The site on the hydrolase TatD from Bacillariophyta posed a mixed chemical problem. Exposed aromatic and aliphatic side chains lay among charged residues and backbone polar groups, so a binder had to cover the nonpolar surface without leaving polar atoms buried and unpaired. All structures and binding effects reported here were computed, not measured.

Target sequence: MIKENPLVVSVGECGLDYNRNFSTKKQQRYAFREQVKLACELQMPLFLHEREAHKDLLEILDDVTAENLTLPPIVVHCFTGTEEEALTYISRGYFIGFTGTICKRDRGAHLRDLLPKIPLERIMIETDAPFMNFKKGRKSSEPIDVVDVARKIGQVLAIPFEEVAGTTFKTTSSFFRLD

Starting 64-residue minibinder: MSLRERLKEIAKELLESDDDEVIIVNIRGFEFEVTKEGIVMHAISNSSIQSYMPVSAFGLKRKR

Each variant was made from, and compared with, the reference, meaning the best design up to that point. Residues belong to the binder unless marked as the target's.

## Variant 1: S45G and I49N

Both replacements fell in a loop, where S45 had no consistent contact and I49 lay against target F47, E126 and F176. Predicted recognition of the target was poorer, and the reference was kept. No reliable pose emerged. An amide may have suited the aromatic surroundings badly, or glycine may have loosened the loop.

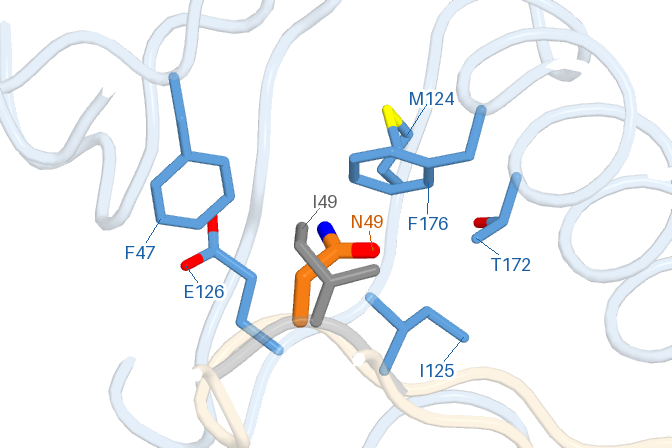
I49N near target F47, E126 and F176, with the old side chain gray, the new one orange and target residues blue. In every panel, a dashed line is a polar contact in that particular model; the description keeps to bonds found in a majority of the models.

## Variant 2: F30Y and I44M

F30, in strand 2, touched target F176 and L178, while loop residue I44 had no regular partner. The pair left predicted binding about the same and was not adopted. Y30 kept the same contacts, suggesting room for a hydroxyl. M44 and A43 reached target F176 without evident benefit.

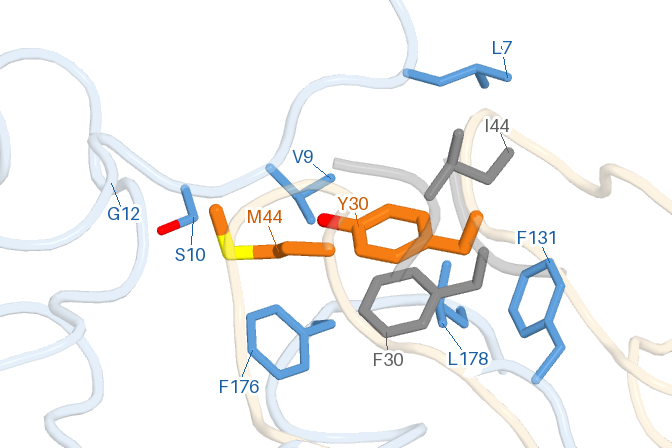
F30Y and I44M with target L7, V9, F176 and L178.

## Variant 3: L7F and S51F

L7, in helix 1, and S51, in strand 4, both touched target F169, and S51 also hydrogen-bonded to target T172. Computed binding moved downward, so the reference stood. The complex could not be modelled with confidence. Either added ring might have crowded target F169.

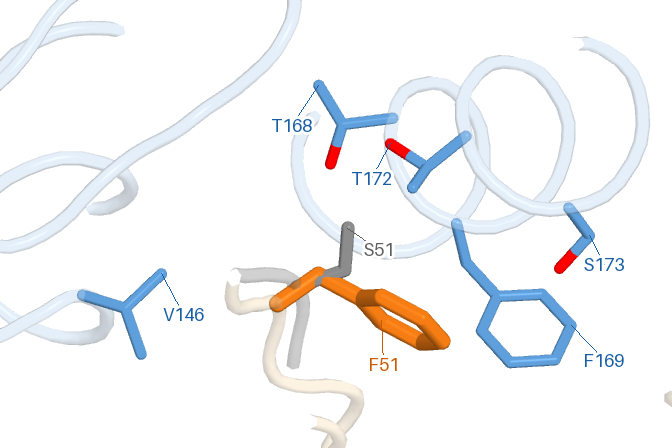
S51F beside target F169 and T172.

## Variant 4: E33R

E33, in strand 2, rested against target M132. Predicted recognition remained intact but no better, and the replacement was set aside. R33 touched target F131 instead. The tolerated charge reversal suggested that this design depended little on the charge there.

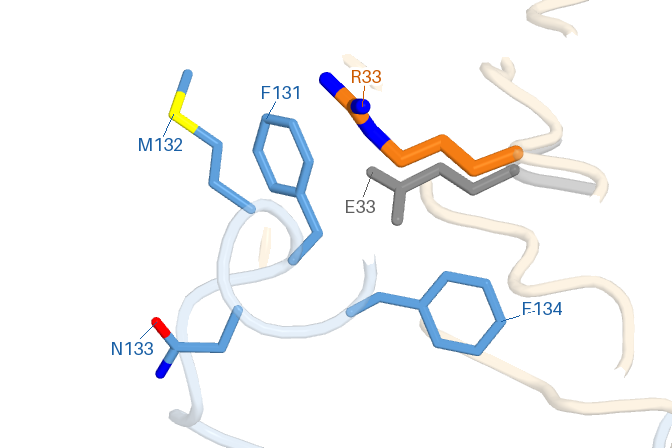
E33R with target F131, M132, N133 and F134.

## Variant 5: F32L

F32, also in strand 2, contacted target F169. Leucine made little difference to modelled binding and was not retained. L32 only grazed target F169, and the E33 contact with target M132 and the Q50 hydrogen bond to target T127 disappeared. The ring was apparently dispensable, perhaps because other residues also covered target F169.

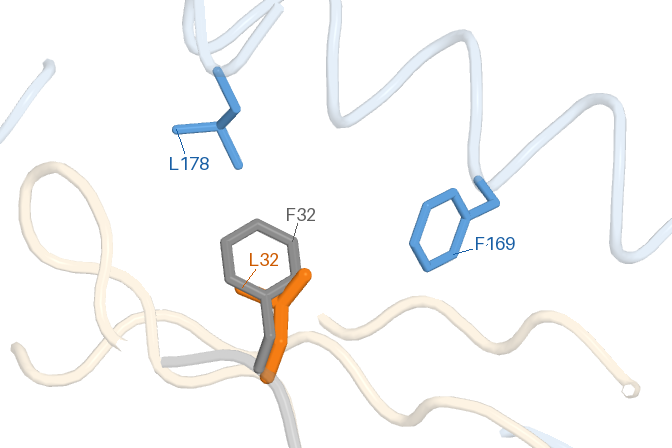
F32L near target F169 and L178.

## Variant 6: I24E and A57L

Neither I24, in strand 1, nor A57, in the loop after strand 4, had a persistent target contact. The direction of predicted binding was upward, and this variant became the reference. L57 lay against target E162 and E24 brushed target M132, while M53 lost contact with target G166. Leucine may have covered the aliphatic part of the target's glutamate, but this variant did not separate the replacements.

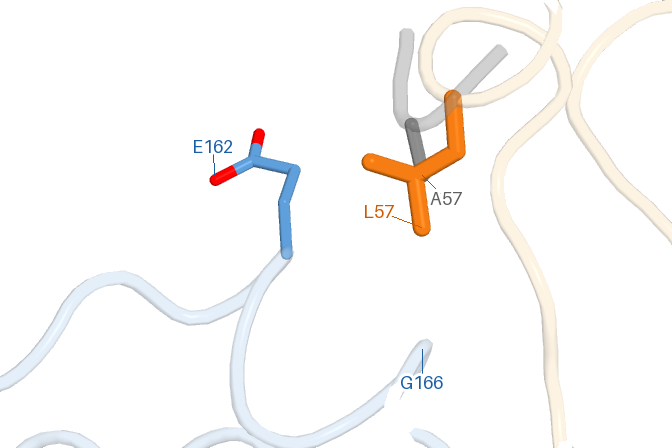
A57L with target E162 and G166.

## Variant 7: G29A and S51E

Loop residue G29 lightly touched target L7, and S51 lay against target F169. Predicted recognition was far poorer, and both replacements were discarded. No dependable pose was found. Alanine may have strained a turn that needed glycine. Alternatively, since the S51F variant also fared worse, position 51 may have lacked room for larger side chains.

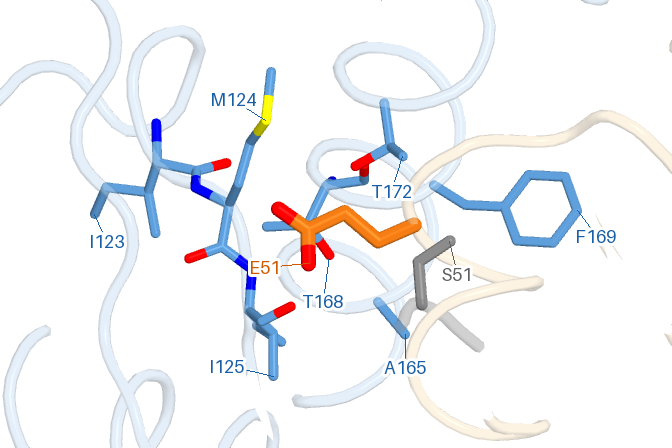
S51E, laid onto the earlier design's pose, near target I125, F169 and T172.

## Variant 8: Q50V

Q50, in strand 4, touched target T127 and V146, paired its backbone with that of target I125, and hydrogen-bonded to the backbone of target A129. Valine helped predicted binding and was carried forward. V50 lacked those hydrogen bonds but contacted target T127, F131 and V146, so a compact, strand-favoring hydrophobe probably suited this largely nonpolar patch. Elsewhere, E24 formed a salt bridge with target K135 and V22 replaced V40 against target F134, while S48 and I49 lost target E126.

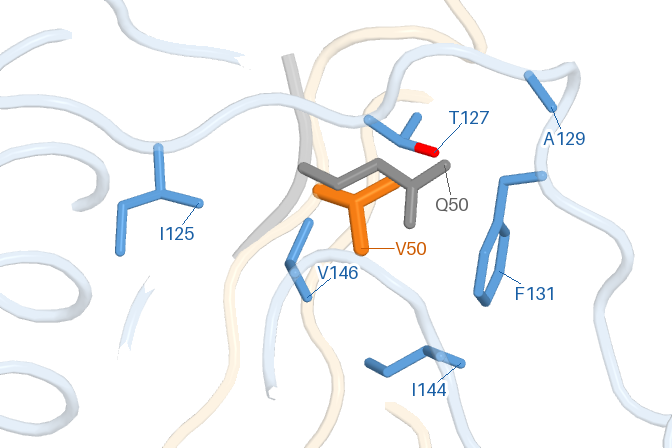
Q50V among target T127, A129, F131 and V146.

## Variant 9: E24M

E24 lay against target K135 and formed a salt bridge with it. With methionine, computed binding declined, and glutamate was kept. M24 found no lasting partner and the pose shifted. S48 and I49 regained target E126, but V22 left target F134, and E31 and E33 left target N133. The charge pair had probably helped anchor this edge of the interface.

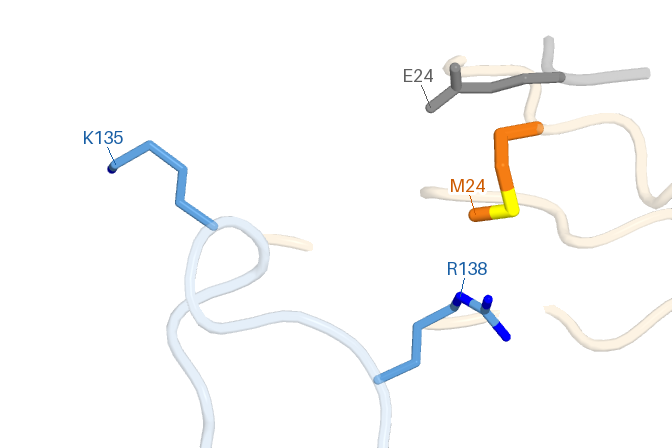
E24M near target K135 and R138.

## Variant 10: H42R

H42, in strand 3, sat against target F131. The variant was predicted to recognize the target less well and was dropped. R42 still touched target F131, and R28 gained a hydrogen bond to the backbone of target L178, but E31 and E33 lost their hold on target N133 and F134. The longer, cationic side chain may have disturbed the fit against that target loop.

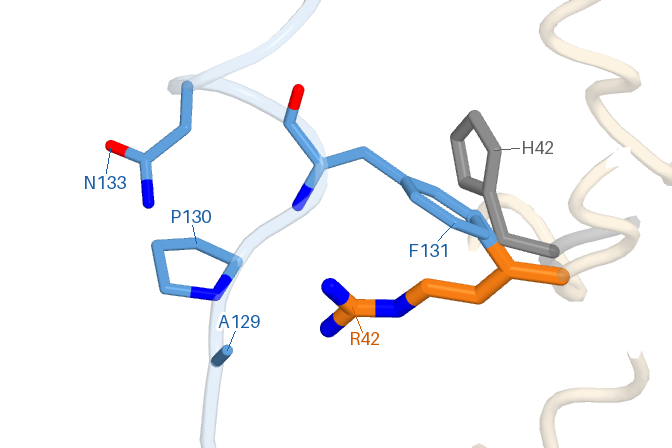
H42R with target P130, F131 and N133.

## Variant 11: I27K

I27, in strand 1, made only marginal contact with target L178. Lysine improved predicted binding, giving a new reference. K27 lay along target L178 and hydrogen-bonded to its backbone, plausibly because lysine combines a nonpolar stem with a donor at its tip. S45 also gained a hydrogen bond to the backbone of target L7, while the binder's own L7 lost contact with target F169.

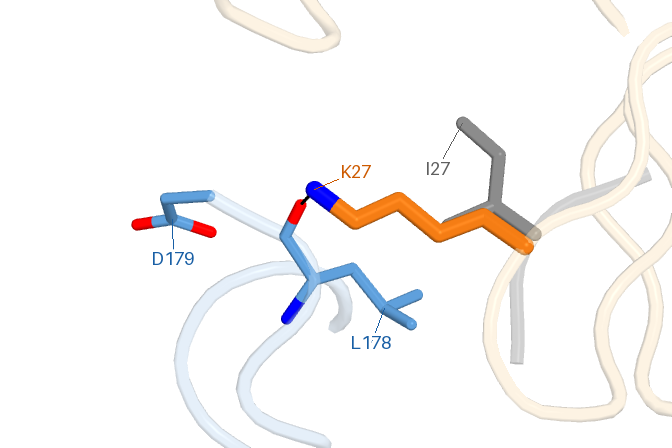
I27K beside target L178 and D179.

## Variant 12: F30Y and P54R

F30 now touched target V9, F176 and L178, and P54, in strand 4, lay against target F161 and E162. Modelled binding fell sharply, and the reference was unchanged. No credible pose was obtained. Because F30Y had been tolerated in variant 2, suspicion fell on exchanging compact proline for a long, charged side chain, although the reference had changed in between.

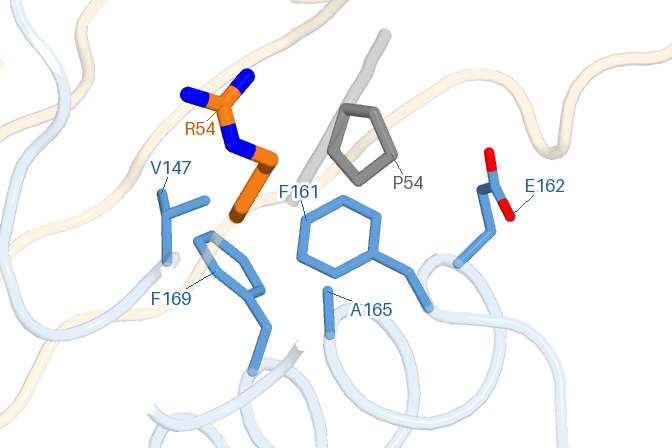
P54R, laid onto the earlier design's pose, near target V147, F161 and E162.

## Variant 13: N26Y

N26, in strand 1, had no sustained contact with the target. Predicted recognition was much poorer, and asparagine was retained. The variant could not be placed reliably on the target. The contacts did not explain this, although an effect on the binder's own fold was possible.

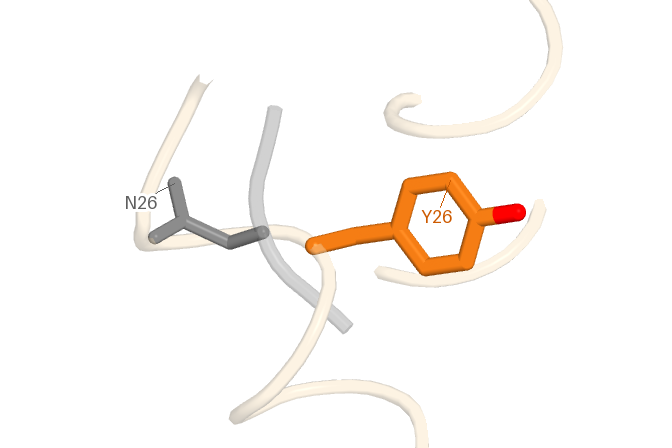
N26Y, laid onto the earlier design's pose, with no target residue close enough to be drawn.

## Variant 14: S45A

S45 touched target L7 and hydrogen-bonded to its backbone. Alanine hurt predicted binding and was rejected. A45 kept the contact without the hydrogen bond, and S47 lost target P130, although S51 gained a hydrogen bond to the backbone of target F169. The serine hydroxyl had probably helped position the loop.

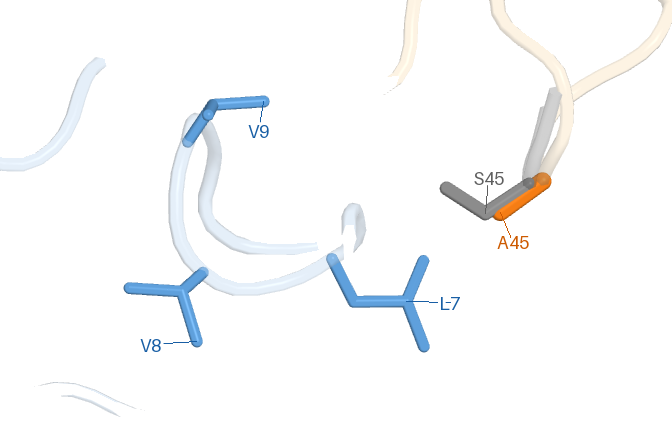
S45A beside target L7, V8 and V9.

## Variant 15: V40A

V40, in strand 3, contacted target F131 and I144. Computed binding went down, so valine stayed. A40 touched target F131 and F134 but no longer reached target I144. Strand 4 gained contacts, but V22 left target F134, and E31 and E33 left target N133. The smaller side chain probably underfilled the space and let that target loop settle differently.

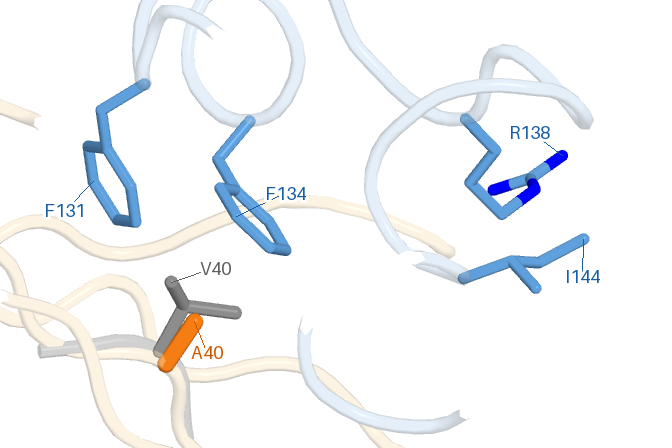
V40A with target F131, F134 and I144.

## The resulting design

The best design was variant 11, which carried I24E, I27K, Q50V and A57L. Its predicted binding was far better than that of the starting design, and its interface was modelled with confidence.

Final sequence: MSLRERLKEIAKELLESDDDEVIEVNKRGFEFEVTKEGIVMHAISNSSIVSYMPVSLFGLKRKR

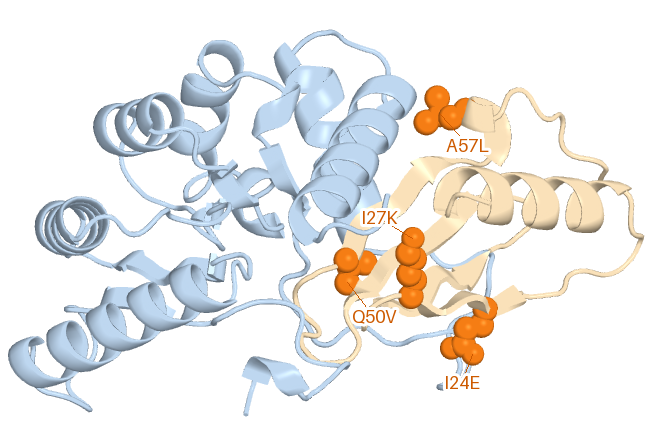
The whole final complex, with the target pale blue, the binder pale orange and the side chains that differ from the start as orange spheres.

The predictions favored a mostly nonpolar core. V40, H42 and V50 covered target F131, with valine preferred to alanine at 40 and to glutamine at 50, and histidine to arginine at 42. F30 and I49 met target F176, while F32, I39, M41, S51 and M53 surrounded target F169. Y52, P54 and L57 covered the region of target V147, F161 and E162.

Around this core, the predictions favored polar groups with specific partners: an acid at 24 for target K135, a long donor at 27 for the backbone of target L178, and a small hydroxyl at 45 for the backbone of target L7. Variants in which E31 and E33 lost target N133 consistently fared worse.

The predictions argued against tyrosine at 26, despite its lack of target contact. Less certainly, because each was tested alongside another replacement, they also disfavored a polar residue at 49, larger side chains at 7, 29 and 51, and arginine at 54.